# A minibinder at the surface of a deazaflavin-dependent oxidoreductase

The starting design was a 75-residue minibinder that laid its second and third helices and its C-terminal tail against a nitroreductase family deazaflavin-dependent oxidoreductase from Actinomycetota.

Target sequence, possibly one domain of the protein: MARTKNQARLPPRWFIRTAWTVHRALYRWTGGRLGLRRPRPGAWGIMWLHTVGRRSGREHSVMLGYVEDGPNLVTLAMNGWGEGEPAWWLNLQAGPKTRVDLVGGPRLVTGRAAEGDERERLWARWREIDTELDAFAARRPGTTAVVVLEPRTG

Starting binder: SDDEEIKEFLRRIFQILQRLYDENKGNDLIAWIIRFIQYLIIQFYSFLFPDDDGFTDEEIRQIDDVLKFILQPQQ

A model of the two together, with the target as the first chain:
């Protein structure tokens, strides 16, 4: 296995999987109450995004860090800074209208990728919280999508 | 009250873990495990006491470095 020369360090995959498994179990055990957080200056909010599996048709949920951009919620499709796209992003592209769970309650959203100047601005907002953002993104062979979740009424 | 005893217990455990983190920050794995346990304590505190900010902005920022890895798991 080739040695990584990137200065940014990742935890072992077994640690990430275990932490996620514990977190998801606790989320389910608490009826969706554990794990939510409002954004703070210098710190992500935490939300749960629901998607429909593009092949299975089943509902999936994932915990995501986010920031606010006016009425919009913004996250990155970083896949634990591993290769490939996260399933939630692929599902969201196939079915963009969905919902999130936030501290203040559920919200209906439509997901899309940010492009051009919007992408650059939002990437910079994320970097303000994670000063290692560029180093971690460089570990991925492709471009990490900046995903915008816009409020919708229906 | 019982609520205040529970809050103090969770905050005390958090601070004990912070001391262990400081003693072990040269070992990445141990440091990540401690930060994840601290994260779980914050989550349980928020679950039990949703209207109380039990931890400072600085304490939360200190553990957010580990959160960036678990906020979007690999698929």
């Amino acid at each position: 296995m080739a040695r990584t020369k990137n200065q940014a360090r990742l935890p072992p995959r077994w640690f990430i999987r275990t932490a996620w498994t514990v977190h998801r179990a606790l989320y389910r055990w608490t009826g969706g109450r554990l794990g939510l957080r409002r954004p703070r200056p210098g710190a992500w909010g935490i939300m749960w995004l629901h998607t429909v599996g593009r092949r299975s048709g089943r509902e999936h949920s994932v915990m995501l860090g986010y920031v606010e951009d006016g009425p919009n919620l913004v996250t990155l499709a970083m896949n634990g800074w591993g290769e490939g796209e996260p399933a939630w992003w692929l599902n969201l592209q196939a079915g963009p209208k969905t919902r999130v769970d936030l501290v203040g309650g559920p919200r209906l959203v439509t997901g899309r990728a940010a492009e051009g100047d919007e992408r650059e601005r939002l990437w910079a907002r994320w970097r303000e919280i994670d000063t290692e953002l560029d180093a971690f993104a460089a570990r991925r062979p492709g471009t990490t999508a900046v995903v915008v979740l816009e409020p919708r009424t229906g | 009250s019982d609520d205040e005893e529970i809050k103090e217990f969770l905050r005390r455990i958090f601070q004990i873990l912070q001391r262990l983190y400081d003693e072990n920050k040269g070992n990445d794995l141990i440091a990540w495990i401690i930060r994840f346990i601290q994260y779980l304590i914050i989550q349980f505190y928020s679950f039990l006491f949703p209207d109380d900010d039990g931890f400072t902005d600085e304490e939360i920022r200190q553990i957010d470095d580990v959160l960036k890895f678990i906020l979007q798991p690999q698929q």

Binder helix 2 presented a largely aromatic face to the target's N-terminal region, from R9 to G35. Helix 3 brought acidic side chains to target R37 and R40, and the tail, binder L71 to Q75, reached strands and loops around target M63 and M78. All structures and binding outcomes here came from a computational model, and none was measured. Each variant was compared with the template, the best design up to that point.

## Helix 2 and the target's N-terminal region

The first change, W32F, replaced a tryptophan lying against target L10, P11, P12 and F15. The variant scored level with the template and was not kept. Phenylalanine gave up P12 but held the rest, suggesting that a smaller ring covered enough of this nonpolar patch.

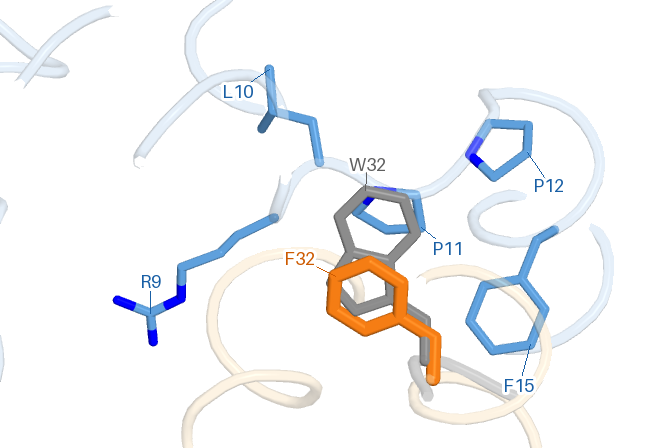
W32F beside target R9, L10, P11, P12 and F15, with the old side chain gray, the new one orange and target residues blue. Throughout, dashed lines are the polar contacts of just the one model drawn; the text goes by what most predictions agree on, which may be fewer bonds.

F36M+F44N changed a ring resting on target F15, A19 and V22 and another resting on target L34. This pair scored far below the template. Neither new residue could be placed with confidence. Loss of aromatic surface may have unseated helix 2, but the effects of the two changes could not be separated.

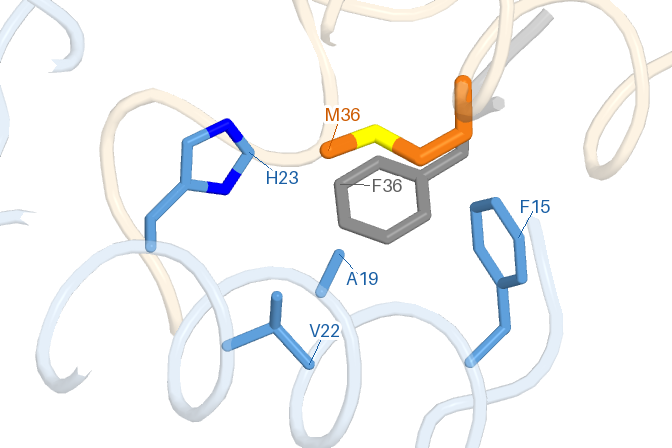
F36M with target F15, A19, V22 and H23.

## The tail and the end of helix 3

In F69Y+Q72M, the original phenylalanine touched target L10, P11, I16 and F136. The glutamine lay against target L64, M78 and W88 and hydrogen-bonded to the backbone of L76, M78 and G80. Predicted binding was essentially unchanged, and the template stayed. Tyrosine made a hydrogen bond to target D130, while methionine met target W44, G65 and M78 without the glutamine's hydrogen bonds. Gains and losses may have balanced.

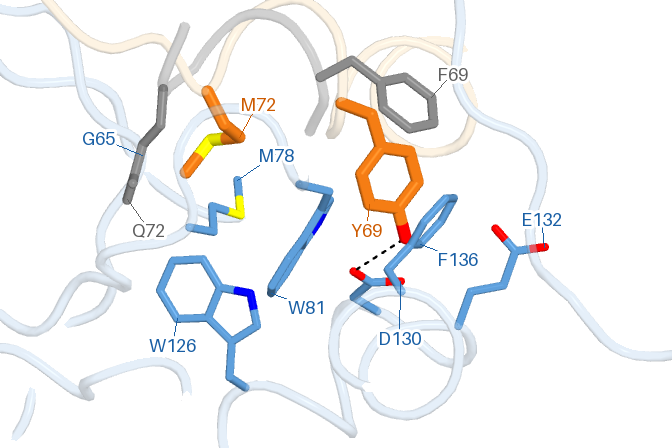
F69Y+Q72M among target G65, M78, W81, D130 and F136.

L71E+Q72K altered the same glutamine and its neighbor, a leucine nestled against target I46, M63 and G65. The changes were predicted to impair binding. The tail shifted, with glutamate hydrogen-bonding to target N79 and W88 and lysine lying on target W20. The charged pair probably suited the original site poorly, as it offered mainly nonpolar side chains and backbone groups.

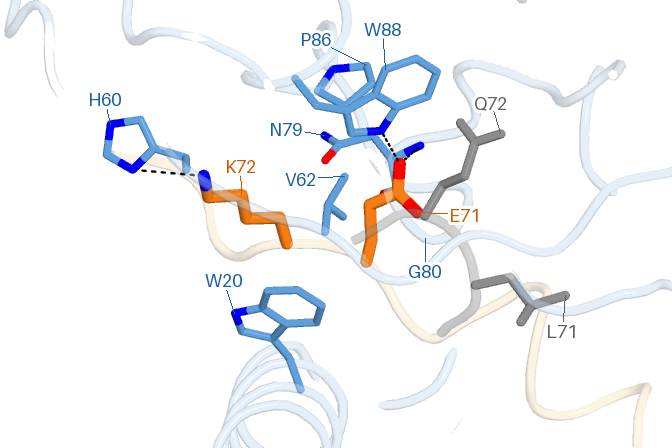
L71E+Q72K near target W20, N79, P86 and W88, with the old binder superimposed on the new pose.

I33Y+L71Q replaced that leucine along with a helix 2 isoleucine that touched target F15. It scored below the template. Tyrosine still met F15, but glutamine traded the leucine's partners for target L64, and binder Q72 lost its backbone hydrogen bond to target G80. Both polar replacements thus pointed to a nonpolar preference at binder position 71, although neither was tested alone.

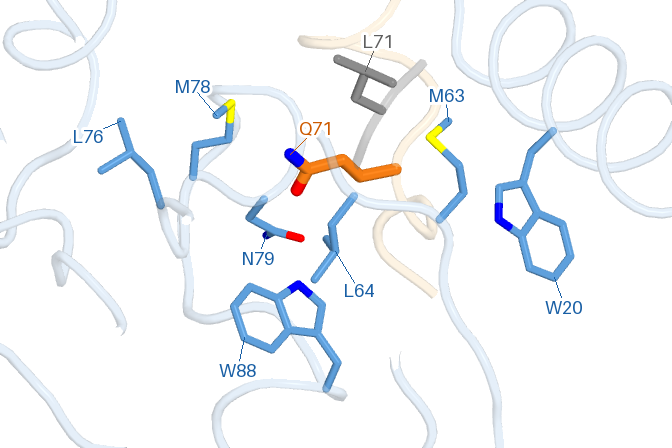
L71Q with target W20, M63, L64 and M78.

F36L+F69I exchanged two rings for aliphatic side chains. Binder F36 had covered target F15, A19 and V22, and binder F69 had spanned target L10, P11, I16 and F136. The model placed this variant below the template. Leucine fell short of V22, and isoleucine no longer reached L10 or F136, so reduced nonpolar coverage at either site could explain the result.

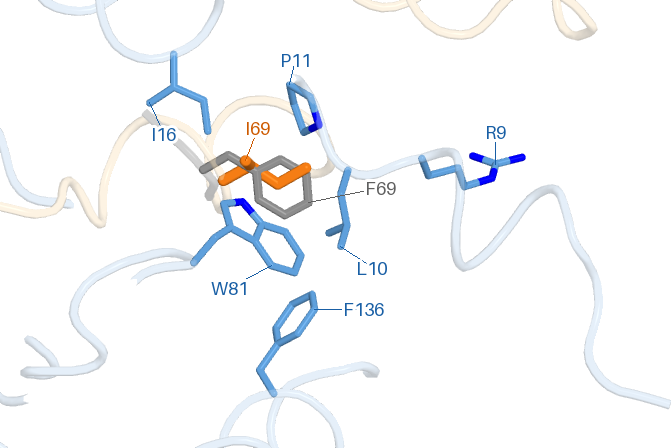
F69I among target L10, P11, I16 and F136.

## Helix 3 and the target loop around R40

F55L+L67N concerned marginal contacts: the phenylalanine only grazed target R40, and the leucine brushed target R37 and I46. The variant scored about the same as the template and was set aside. Binder L55 hydrogen-bonded to R40 through its backbone, while N67 found no lasting partner. Neither original side chain appeared essential.

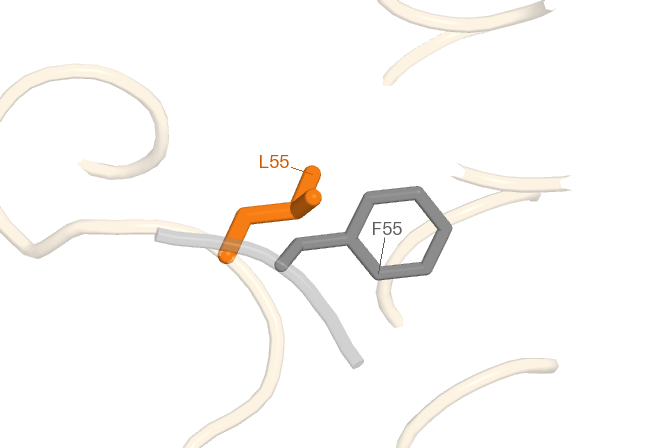
F55L, with no target residue near enough to be drawn.

L40V+I60D changed a leucine at the fringe of target V22 and L26 and an isoleucine resting on target R40. Predicted binding hardly moved, so the template was retained. Valine made no persistent contact, and aspartate formed a salt bridge with R40. The cost of taking charged groups out of water may have offset that attraction.

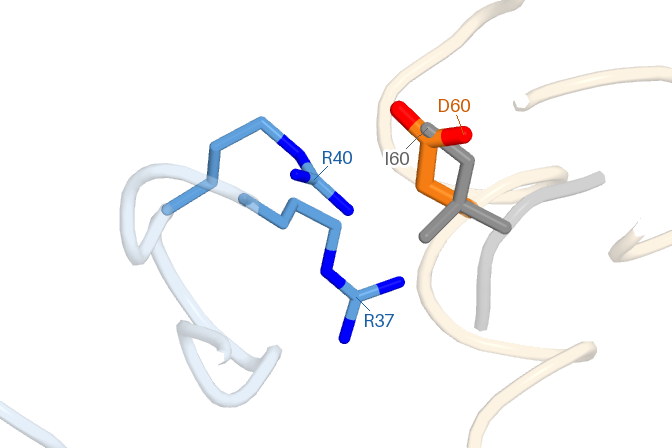
I60D beside target R37 and R40.

D64N removed the charge from an aspartate that paired with target R37 and leaned on target W44. This change was predicted to improve binding, and the variant became the template. Asparagine kept the W44 contact and exchanged the salt bridge for a hydrogen bond to the backbone of target G42. An amide can donate a hydrogen bond where a carboxylate cannot, which probably suited this loop.

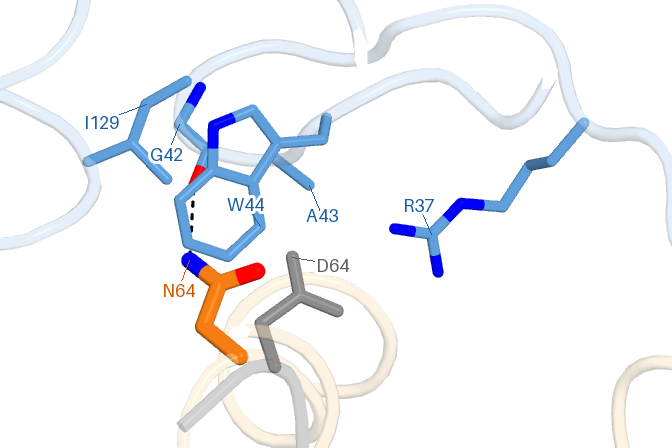
D64N with target R37, G42, A43 and W44.

## The tail and the two contacting helices

In D65P+Q72N, the aspartate had no stable target partner. The glutamine touched target L64 and M78 and hydrogen-bonded to the backbone of L76 and G80. The pair scored above the template, and both changes were carried forward. Asparagine preserved those contacts and added hydrogen bonds to target T75 and the backbone of M63 and G65, while binder Q75 gained bonds to the backbone of target A87 and W88. The shorter amide plausibly let the tail settle closer to the strands. Proline stayed clear of the target, but might have contributed by shaping helix 3.

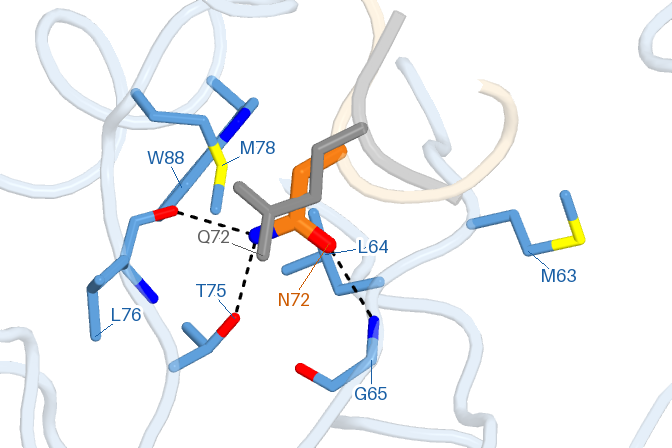
Q72N among target M63, L64, G65, T75, L76 and M78.

F36L+R61L replaced the ring over target F15, A19 and V22 together with an arginine adjoining target G42. It was predicted to impair binding severely. Binder L36 again missed V22, L61 touched target G42 and A43, and binder Q75 lost hydrogen bonds to target N79 and W88. Every variant lacking F36 had fallen below its template, which implicated the ring, though each carried a second change.

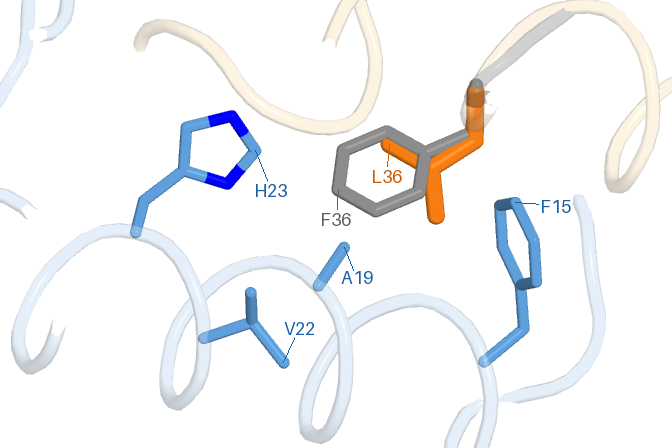
F36L facing target F15, A19, V22 and H23.

I60V+I63T changed two isoleucines in helix 3. In this template the first only skimmed target R37, R40 and A43, and the second had no consistent contact. The variant scored above the template and replaced it. Valine settled against R40, and threonine just reached R37. These small differences did not readily explain the gain.

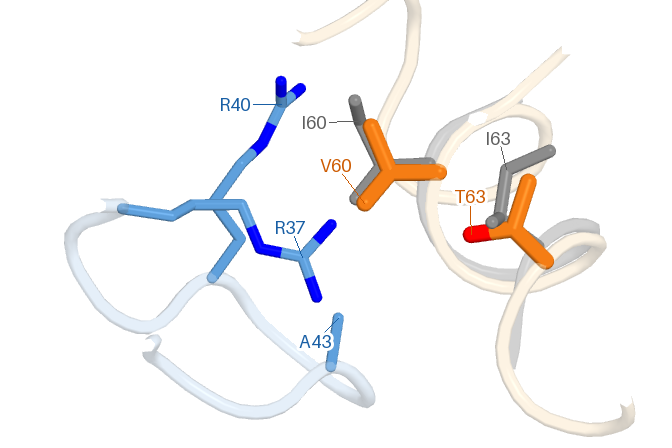
I60V+I63T near target R37, R40 and A43.

W32Y+R61A replaced the tryptophan spread over target R9 to P12 and F15, and the arginine that touched target G42 and now bonded to the backbone of P41. There was no clear change in predicted binding, and neither was adopted. Tyrosine held P11 and F15 and hydrogen-bonded to the backbone of R9, while alanine made only glancing contact. Binder R61 therefore seemed dispensable, making its loss alone an unlikely cause of the F36L+R61L result.

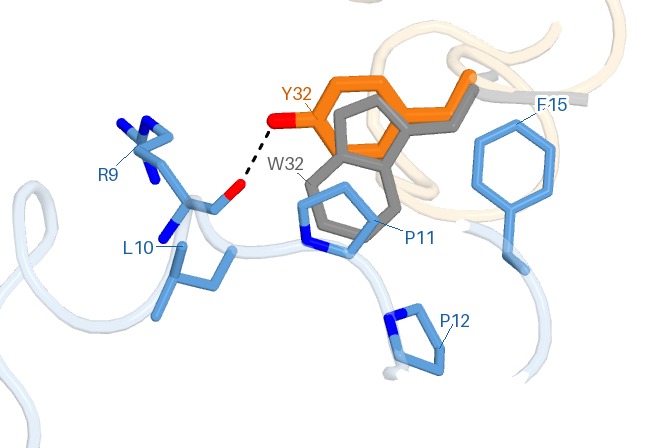
W32Y with target R9, L10, P11, P12 and F15.

V60I restored the original isoleucine in place of the valine lying on target R40. It scored on a par with the template, so valine stayed. Isoleucine again only brushed target R37, R40 and A43. Because this reversal made little difference, I63T was the likelier source of the earlier gain, perhaps because a small polar residue sat more comfortably near R37.

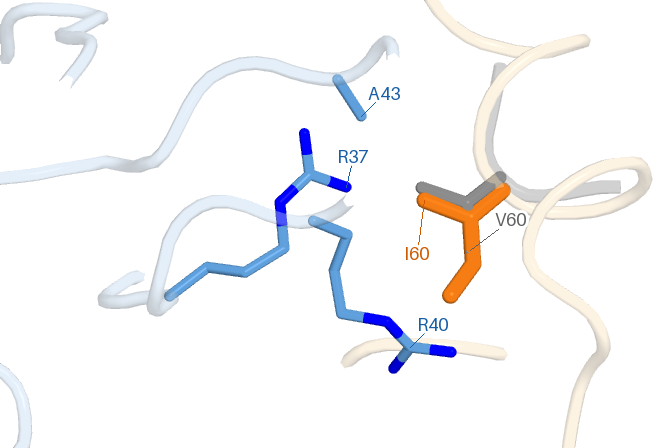
V60I beside target R37, R40 and A43.

W32Y+F47Y changed rings at opposite ends of helix 2's contact face, the tryptophan over target R9 to P12 and F15 and a phenylalanine against target T30, R33 and L34. The variant roughly matched the template and was not carried forward. Binder Y32 retained P11 and F15, and Y47 kept all of the phenylalanine's partners. Both sites appeared to accept a different aromatic ring.

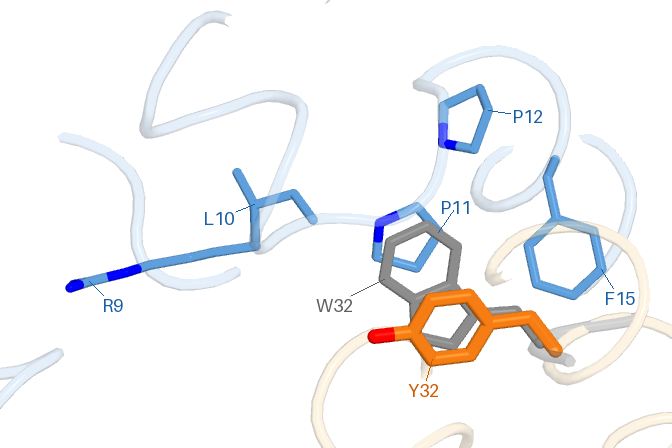
W32Y against target R9, L10, P11, P12 and F15.

## The tail against the target's strands

N72L replaced the asparagine that touched target L64 and M78 and hydrogen-bonded with M63, G65, T75, L76 and G80. The change was predicted to impair binding. Leucine contacted target L76, M78 and W126, but of those hydrogen bonds it kept only the backbone link to G80. Since the two side chains are similar in shape, the missing amide was the likely cause.

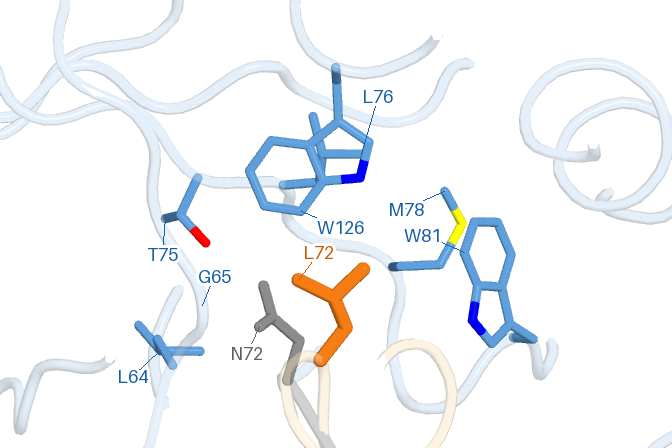
N72L among target G65, T75, L76, M78 and W126.

N72Y put a ring with a hydroxyl group in place of the same asparagine, with its bonds to target T75 and the surrounding backbone. This variant scored below the template. Tyrosine reached target M78 and W81 and hydrogen-bonded to W126 and D130, but lost the bonds to the strands. New partners elsewhere apparently did not make up for the asparagine's close fit.

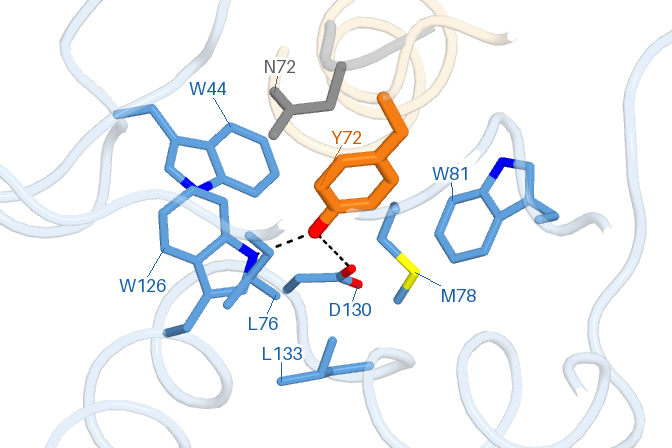
N72Y with target M78, W81, W126 and D130.

## The whole interface

The best design carried I60V+I63T+D64N+D65P+Q72N. It scored far above the starting design, and its interface was predicted with confidence.

Final binder: SDDEEIKEFLRRIFQILQRLYDENKGNDLIAWIIRFIQYLIIQFYSFLFPDDDGFTDEEVRQTNPVLKFILNPQQ

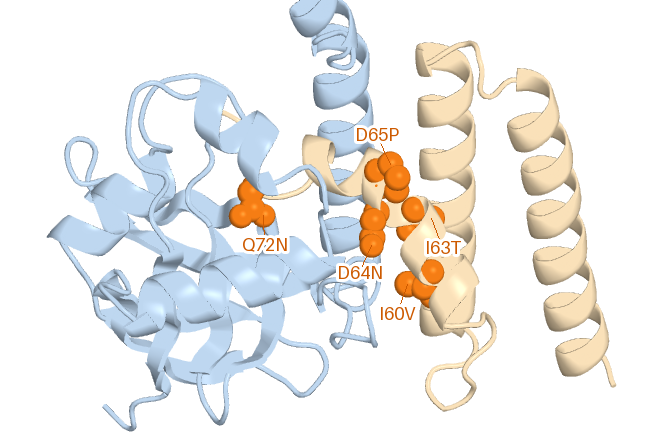
The final complex, with the target pale blue, the binder pale orange and the side chains that differ from the start shown as orange spheres.

The predictions favored an aromatic face on helix 2, especially phenylalanine at binder position 36, where it reached across target F15, A19 and V22. Position 32 accepted tryptophan, phenylalanine or tyrosine, and position 47 accepted either of the latter two. They also favored keeping binder F44, a ring at 69 and a nonpolar residue at 71, although the evidence for these, as for F36, came from paired changes.

Near exposed target backbone, the model preferred short, neutral amides: asparagine at binder position 64 for target G42, and asparagine at 72 for the strands around target G65 and T75. Threonine at binder position 63 probably helped, the separate value of proline at 65 remained unknown, and positions 40, 55, 60 and 67 tolerated the changes tried.

The predictions argued against replacing the rings at binder positions 36, 44 and 69 with nonaromatic residues, placing polar or charged groups at 71, or trading asparagine at 72 for a hydrophobic or bulky side chain. Salt bridges to the target's arginine-bearing loop were no sure route to better predicted binding, and hydrogen bonds fitted to its backbone appeared to count for more.